User: The target is Mediator of RNA polymerase II transcription subunit 15 from Lepeophtheirus salmonis, possibly just one domain: MGGYPDINLGSHKRDDREYIKRRKELRKHVPVLKTYLEEHSYSKNNILHQSLSALYRQLTDNSIRVPMHVLIRGEDLLRRNVLGNMDLKNSIMEVVWRSQEFRLAIAQKIDETMQLYGNSIHKSSKESESFIYKKARNKNEYLESAARILLHLRERSLKNSTLSTSINCNSKLINETKLFPSVP

The starting design is a 72-residue minibinder: MKLTPEQRRELIRLLRKVKERKAQGVSPEVEDFLDLLIFLAEFSINQNSFESEENFEKFMKVARKAARGEDQ

The predicted pose of the binder on its target:
């Protein structure tokens, strides 16, 4: 690694690699930045919105290359103005949906639904909640999975009623009670 | 829009003044604001462009005030 001329060539090559790496990492935040700009479109003439719009163009237009210090400044701008608030919000939301209280509320909702429509999945409400919690990577996946359980219970209840009606027709046995010398 | 040579020169002069003010020390809120101005100016100088003439004039008005310490 010493002071050979190759270090100077390596420095240029490392600078290109570092630029590409940093830009690639920043591009992971493009969806959040786009959402931010859309949610704040009413203020599009203010300096923050103009600066973030320029950053958005920098990150989404492959023909745009800026000096490294401009890229680093854009990174600082993004972290302080967009990700700082989003990171706090996401951190609070992650704690909330992973909390025992929130999870118990979801399990209770599943249990109430099972009380209302019957337990067609043969798992306890707690087992069902634990299963979707372990699979979920974020709050949206967790809530979507919970919603699918609730809809499944309702749909299976309706289908089981139809099946029970068919079984009751096939329980000509029960209707056979009427075919038998009817109890009256 | 493409910057005229005069617009580019004035933007560079203004950027220097804003950086000098930041270096003298400002409150965290003012520093965050100056950093926005510095980023947009550096980006625009590098690309030799600004989004629109309207946005350029609004930026320059705000940035001149900020360079003078009148960014209330």
């Amino acid at each position: 690694m010493g002071g050979y001329p190759d270090i100077n060539l390596g420095s240029h090559k490392r600078d290109d690699r570092e630029y590409i790496k940093r830009r690639k990492e920043l591009r992971k935040h493009v969806p959040v930045l786009k959402t931010y700009l859309e949610e704040h479109s009413y203020s599009k003439n203010n300096i923050l919105h103009q600066s973030l719009s320029a950053l958005y163009r920098q990150l989404t237009d492959n023909s745009i290359r800026v000096p490294m210090h401009v890229l680093i400044r854009g990174e600082d701008l993004l972290r302080r103005n967009v990700l700082g608030n989003m990171d706090l919000k996401n951190s609070i939301m992650e704690v909330v949906w992973r909390s025992q209280e929130f999870r118990l509320a979801i399990a209770q909702k599943i249990d109430e639904t099972m009380q209302l429509y019957g337990n067609s999945i043969h798992k306890s409400s707690k087992e069902s909640e634990s299963f979707i919690y372990k699979k979920a990577r974020n709050k949206n996946e967790y809530l979507e999975s919970a919603a699918r359980i609730l809809l499944h219970l309702r749909e299976r209840s309706l289908k089981n009623s139809t099946l029970s009606t068919s079984i009751n027709c096939n329980s000509k046995l029960i209707n056979e009670t009427k075919l038998f010398p009817s109890v009256p | 829009m493409k910057l005229t040579p005069e617009q580019r020169r004035e933007l560079i002069r203004l950027l220097r003044k804003v950086k000098e003010r930041k270096a003298q020390g400002v409150s965290p809120e003012v520093e965050d604001f100056l950093d926005l101005l510095i980023f947009l100016a550096e980006f625009s100088i590098n690309q030799n462009s600004f989004e629109s003439e309207e946005n350029f004039e609004k930026f320059m008005k705000v940035a001149r005030k900020a360079a003078r310490g009148e960014d209330q």

Where do they meet?

Expert: The binder's second helix lies across a mostly helical target surface. Hydrophobic residues, including Ile47, Leu55, Val70 and Leu77, line this site, with Arg73 and Arg80 alongside. All structures and outcomes here are model predictions, untested by experiment. Each candidate makes swaps in the binder and is compared with the incumbent, the best design so far.

User: Asn55, in the binder's third helix, touches target Gln50. What does Asn55Leu do?

Expert: It scores below the starting design. Leucine still meets Gln50, and binder Phe43 gains contact with target Arg57. A polar side chain may suit this polar neighbor better.

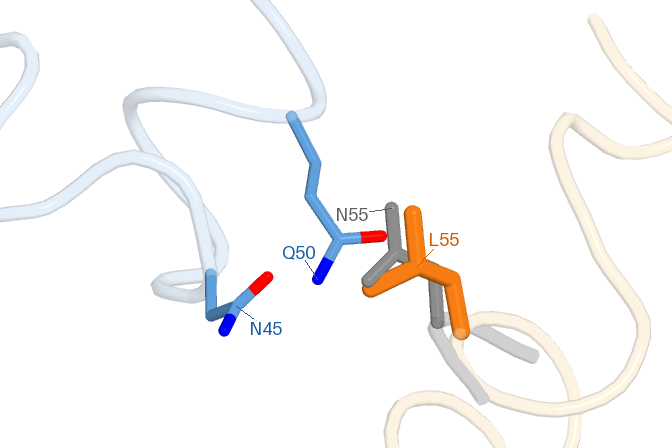
Asn55Leu near target Asn45 and Gln50, with the old side chain gray, the new one orange and target residues blue. Here and below, any dashes link polar atoms that lie close in one sampled model; the text follows the consensus of the predictions, so the two can differ.

User: Phe33, in the second helix, rests against target Ile47. How about Phe33Tyr?

Expert: It is predicted to be severely damaging, and the binder has no reliable placement. The original contact doesn't explain why one added hydroxyl costs so much.

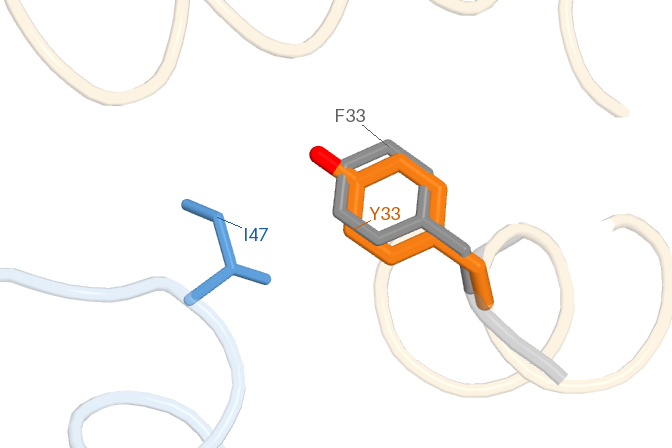
Phe33Tyr overlaid on the earlier pose, beside target Ile47.

User: Phe43, also in the second helix, contacts target Ala54, Gln58, Ile64 and Val66, while third-helix Glu54 grazes target Asn45. And Phe43Leu/Glu54Asp?

Expert: Predicted affinity is much lower. Leu43 reaches only Ala54, and Asp54 has no lasting target contact. Leucine probably underfills the ring's space, though either swap could contribute.

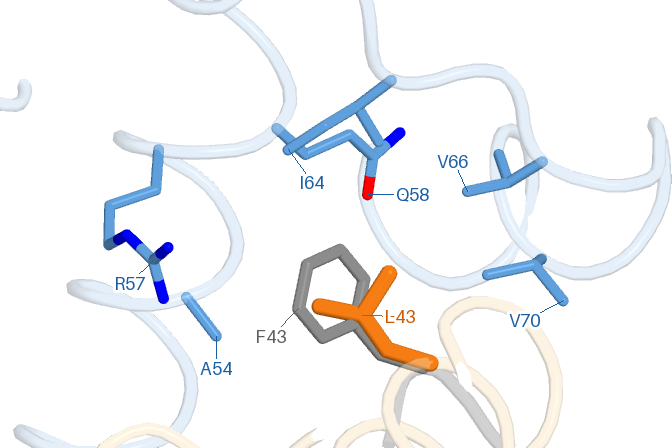
Phe43Leu with target Ala54, Arg57, Gln58, Ile64 and Val66.

User: Phe39, midway along the second helix, sits among target Ser51, Leu55, Val70, Arg73, Gly74 and Leu77. What happens with Phe39Ile?

Expert: The candidate scores far below the incumbent, with no dependable docking. A shorter, branched side chain probably cannot fill this pocket as a flat ring does.

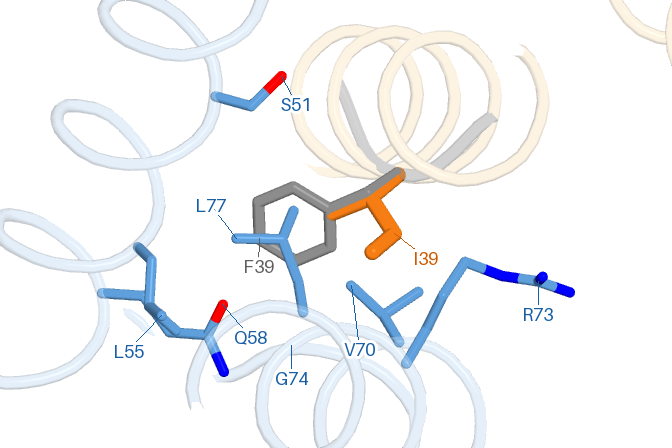
Phe39Ile on the earlier pose, among target Ser51, Leu55, Val70, Gly74 and Leu77.

User: Further along that helix, Asn46 touches target Pro67. What about Asn46Tyr?

Expert: This is predicted to be advantageous and becomes the incumbent. Tyr46 keeps Pro67 and adds target Tyr4 and Val70, while binder Glu42 also meets Val70. The ring likely covers nonpolar surface that asparagine leaves open.

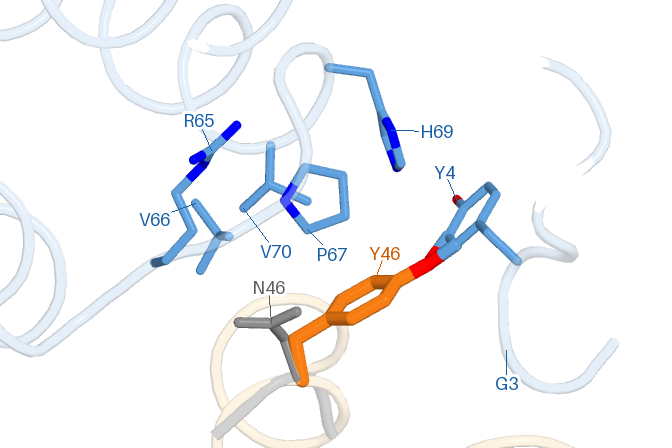
Asn46Tyr beside target Tyr4, Pro67 and Val70.

User: Asp35, in the second helix, forms a salt bridge with target Arg80. How does Asp35Leu fare?

Expert: Far below the incumbent, and its position on the target is uncertain. Leucine cannot pair with arginine's positive charge, which plausibly explains the drop.

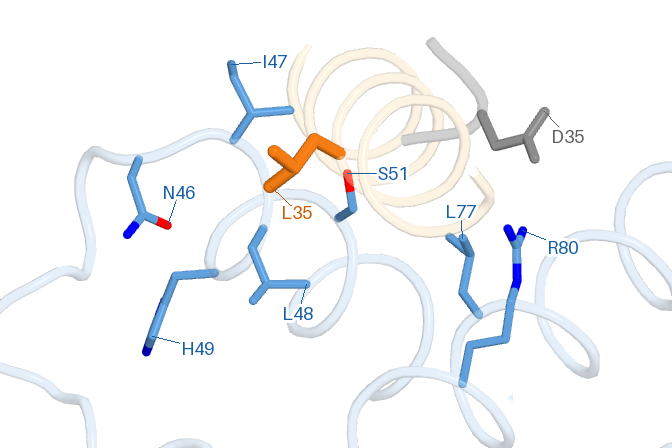
Asp35Leu superimposed on the earlier pose, near target Leu77 and Arg80.

User: Back to binder Phe43 and its largely nonpolar patch around target Ile64 and Val66. What does Phe43Glu give?

Expert: Much lower predicted affinity, without a credible bound arrangement. Glutamate removes the ring and would put a charge against hydrophobic side chains. Together with the leucine candidate, this suggests the patch prefers a large nonpolar surface.

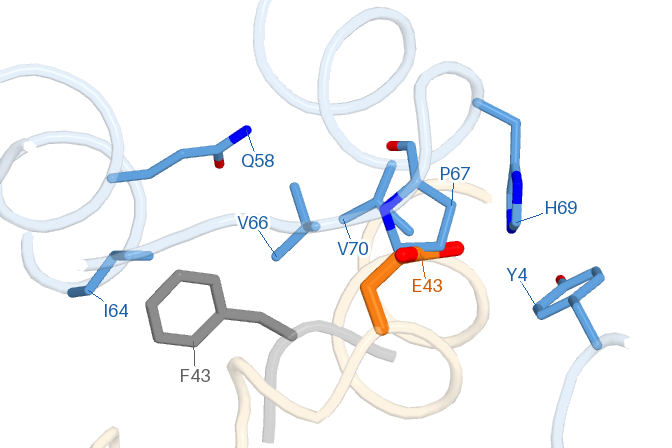
Phe43Glu on the earlier pose, near target Gln58, Ile64 and Val66.

User: Binder Phe39 now also touches target Ala54 in its pocket. Gln47, on the same helix, contacts target Ile64 and hydrogen-bonds to the backbone of target Arg65. What about Phe39Ile/Gln47Met?

Expert: The pair is predicted to be very damaging, leaving the docking unresolved. Methionine cannot reproduce that hydrogen bond, but Phe39Ile alone is already costly, so methionine's own effect is unknown.

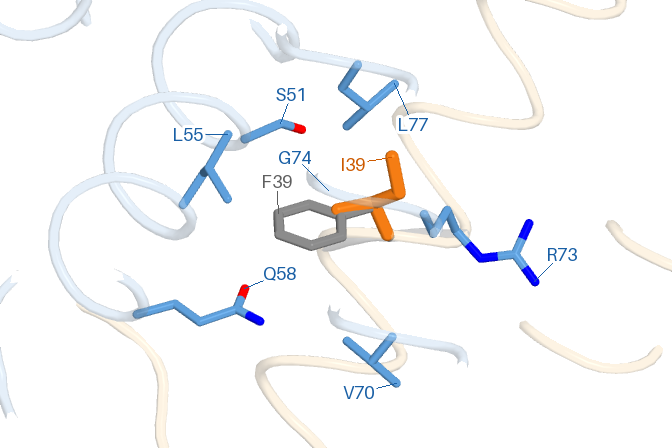
Phe39Ile overlaid on the earlier pose, with target Leu55, Val70, Arg73 and Leu77.

User: In the second helix, Leu40 lies against target Gln50, and Tyr46 against target Tyr4, Pro67 and Val70. And Leu40Trp/Tyr46Phe?

Expert: It scores far below the incumbent, and no trustworthy complex emerges. Tryptophan may crowd the target helix, or the lost hydroxyl may matter; the two cannot be separated.

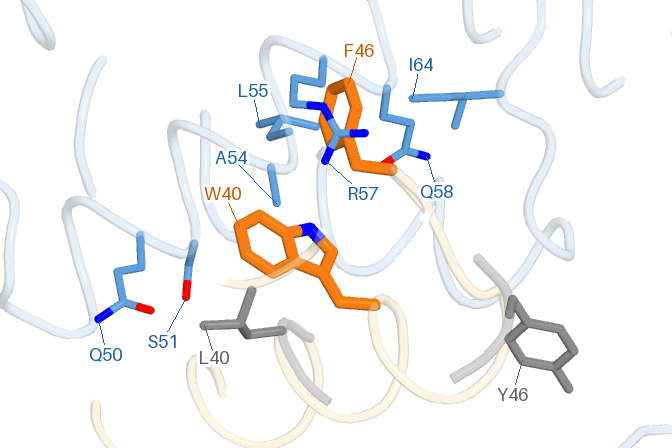
Leu40Trp/Tyr46Phe on the earlier pose, with target Gln50, Ser51 and Ala54.

User: What if binder Phe39, between target Leu55, Val70 and Leu77, undergoes Phe39Lys?

Expert: Predicted affinity is far lower, and the binder finds no convincing position. Lysine lacks the ring's breadth and would bring a positive charge into a hydrophobic pocket beside target Arg73.

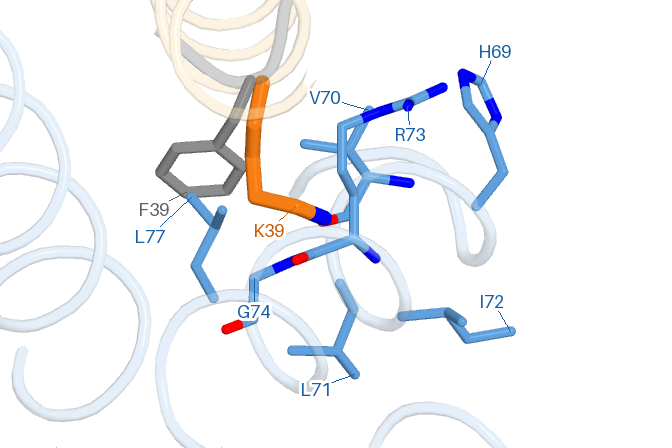
Phe39Lys placed on the earlier pose, near target Val70, Arg73, Gly74 and Leu77.

User: Binder Asp35 pairs with target Arg80, while Glu42, on the same helix, pairs with target Arg73 and touches Val70. What does Asp35Gly/Glu42Pro do?

Expert: It is predicted to be heavily damaging, with no reliable binding mode. Both acidic groups disappear, and glycine and proline each tend to destabilize helices. Lost charge pairing, a disturbed helix or both could be responsible.

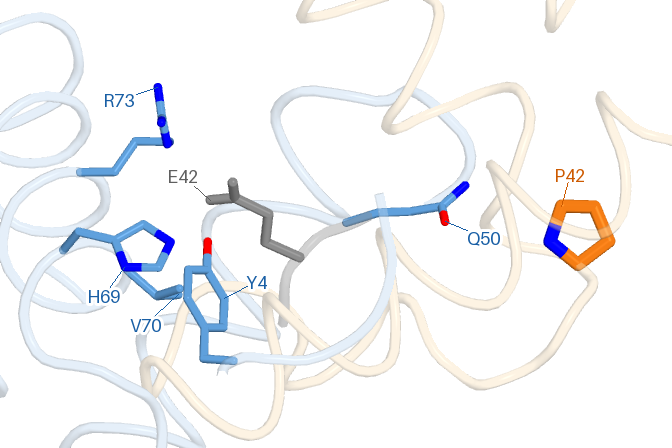
Glu42Pro on the earlier pose, near target Val70 and Arg73.

User: Lys19, in the first helix, sits close to the likewise positive target Arg73, and binder Phe33 touches target Ile47. How about Lys19Ile/Phe33His?

Expert: This candidate scores above the incumbent, and both swaps carry forward. Neither new residue holds a steady target contact, but binder Phe43 gains target Arg57 and binder Phe59 regains Ile47. Relief of charge repulsion is plausible, though neither swap is isolated. The ring contact at 33 appears dispensable here, leaving the tyrosine result unexplained.

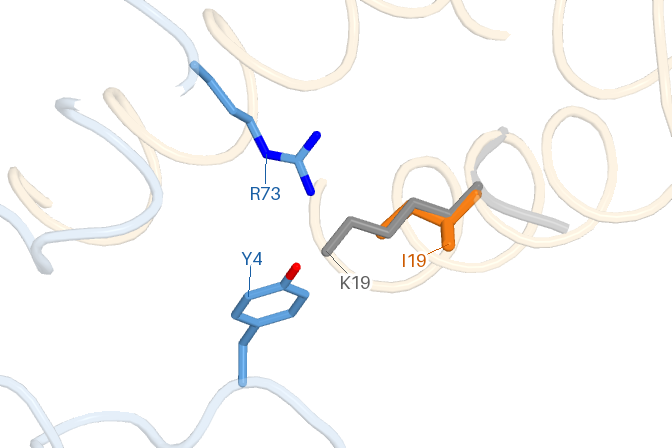
Lys19Ile with target Tyr4 and Arg73.

User: Binder Phe39 still occupies the pocket running from target Ser51 and Leu55 to Leu77. What about Phe39Tyr?

Expert: Predicted affinity is higher, making this the incumbent. Tyrosine retains the ring's contacts and adds hydrogen bonds to target Gln58 and the backbone of target Leu55. Binder Tyr46 gains target Val66, while binder Glu42 loses target Val70. The pocket seems to reward a ring whose hydroxyl reaches polar partners.

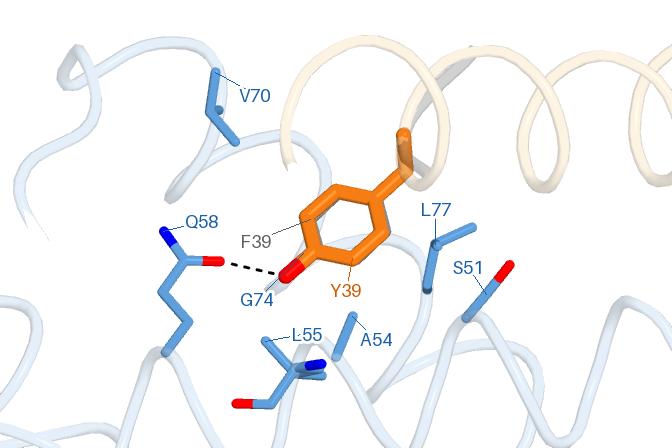
Tyrosine from Phe39Tyr among target Ser51, Leu55, Gln58, Val70 and Leu77.

User: Glu20, in the first helix, has no persistent target contact. What does Glu20His do?

Expert: It is predicted to be tolerated, scoring about level, so the incumbent stays. Histidine makes no steady contact either, which probably explains the indifference, although binder Glu42 touches target Val70 again.

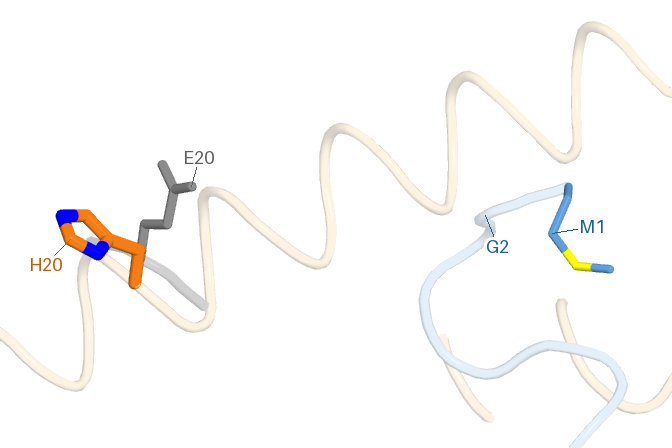
Glu20His with target Met1 and Gly2.

User: Binder Tyr39 fills its pocket and hydrogen-bonds to target Leu55 and Gln58. And Tyr39Ala?

Expert: The result scores far below the incumbent. Alanine touches only target Arg73 and Leu77, and both hydrogen bonds vanish. Despite some new contacts nearby, binder Asp35 loses its salt bridge to target Arg80, and binder Leu36 its backbone hydrogen bond to target Ser51. Emptying the pocket seems to unsettle neighboring interactions.

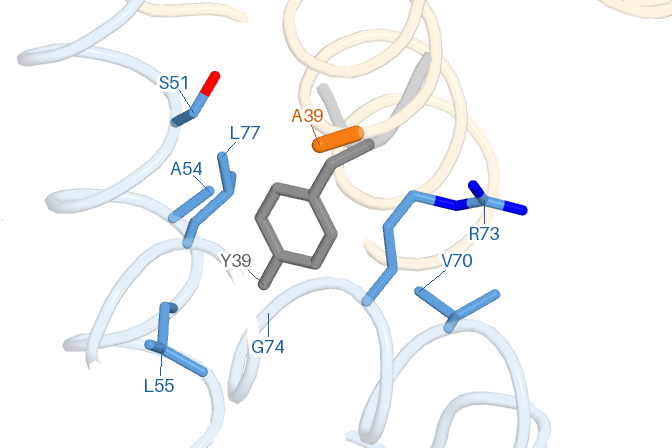
Tyr39Ala with target Leu55, Val70, Arg73 and Leu77.

User: From the same tyrosine, with the same contacts, what does Tyr39Ile give?

Expert: Predicted affinity is again much lower. Isoleucine also reaches only target Arg73 and Leu77. Binder Leu36 and Leu40 pick up target Ile47, but binder Asp32 and Asp35 both lose their salt bridges to target Arg80. Hydrophobicity apparently cannot substitute for the ring's shape and reach.

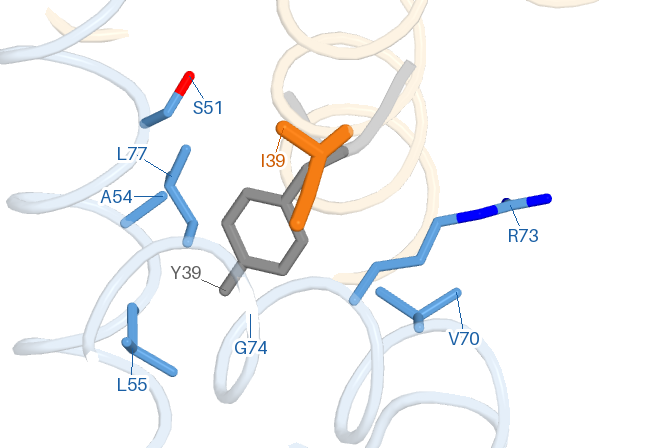
Tyr39Ile with target Ser51, Leu55, Arg73 and Leu77.

User: Second-helix Leu37 contacts target Ile47, and binder Asn55 contacts target Gln50. How does Leu37Asn/Asn55Leu fare?

Expert: It is predicted to be strongly damaging, and its placement is unreliable. Asn55Leu alone costs less in the starting design, hinting that polar asparagine beside Ile47 adds harm, though the backgrounds differ.

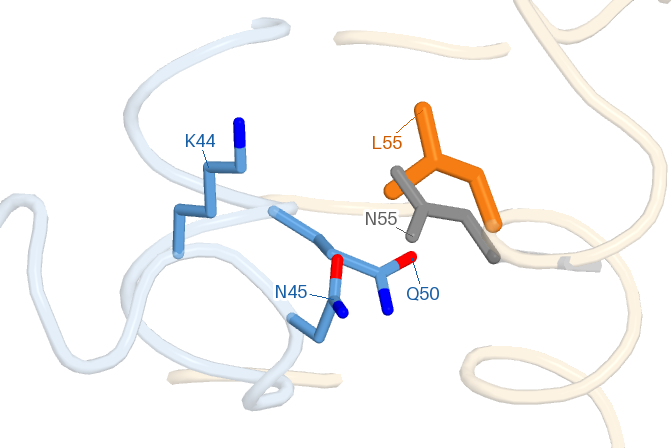
Asn55Leu overlaid on the earlier pose, near target Lys44, Asn45 and Gln50.

User: First-helix Arg16 touches target Gly3, and second-helix Asp32 forms a salt bridge with target Arg80. What about Arg16Glu/Asp32Gln?

Expert: Predicted affinity is essentially unchanged, and the incumbent remains. Glu16 only brushes target Met1, Gly2 and Gly3, while Gln32 has no stable contact. The Asp32 bridge may be expendable with binder Asp35 available to Arg80, although the swaps could offset each other.

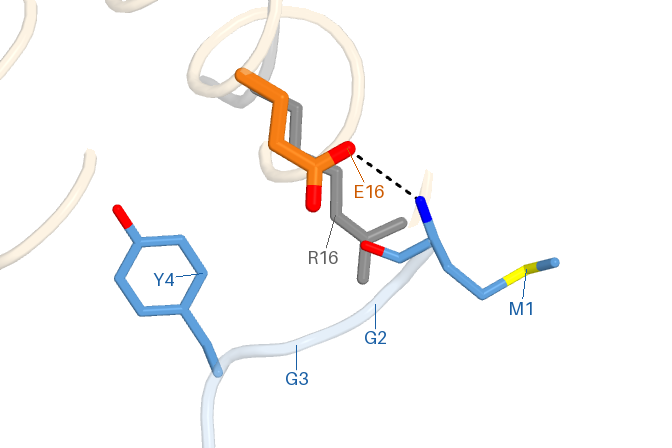
Arg16Glu beside target Met1, Gly2, Gly3 and Tyr4.

User: Which design comes out best overall?

Expert: The one carrying Lys19Ile/Phe33His/Phe39Tyr/Asn46Tyr, which scores far above the start and has a confidently modelled interface: MKLTPEQRRELIRLLRKVIERKAQGVSPEVEDHLDLLIYLAEFSIYQNSFESEENFEKFMKVARKAARGEDQ

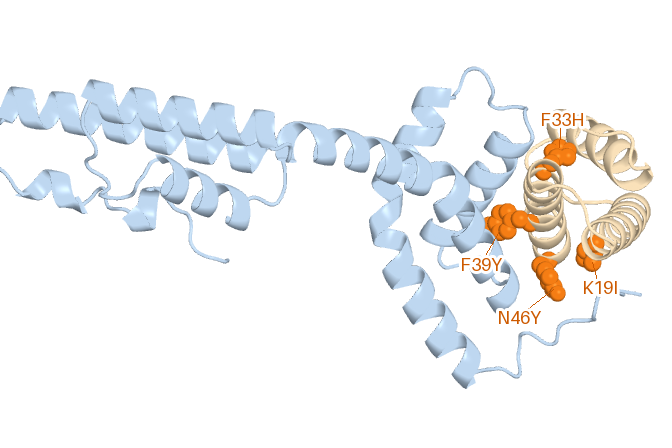
The final complex, with the target pale blue, the binder pale orange and the side chains that differ from the start as orange spheres.

User: What does this target want from a binder?

Expert: The predictions favor a helix presenting aromatic rings at binder positions 39, 43 and 46. At 39, tyrosine does best, filling the pocket between target Leu55, Val70 and Leu77 while hydrogen-bonding to Gln58 and the Leu55 backbone. Phenylalanine at 43 covers target Ala54, Ile64 and Val66, and tyrosine at 46 covers the surface around target Pro67 and Val70.

Around these rings, the favored design keeps acidic Asp35 facing target Arg80 and Glu42 facing target Arg73, with the clearer evidence for Asp35. Its Leu36, Leu37 and Leu40 supply nonpolar contacts along the target stretch from Ile47 to Ser51, and its Asn55 is preferred over leucine beside target Gln50. Binder position 20, and perhaps 16 and 32, look more permissive.

The predictions argue against small, branched or charged residues at 39, glutamate at 43, leucine at 35 and tyrosine at 33. Less certainly, since the evidence comes from paired swaps, they discourage leucine at 43, helix breakers in the contact helix and a positive charge at 19 near target Arg73.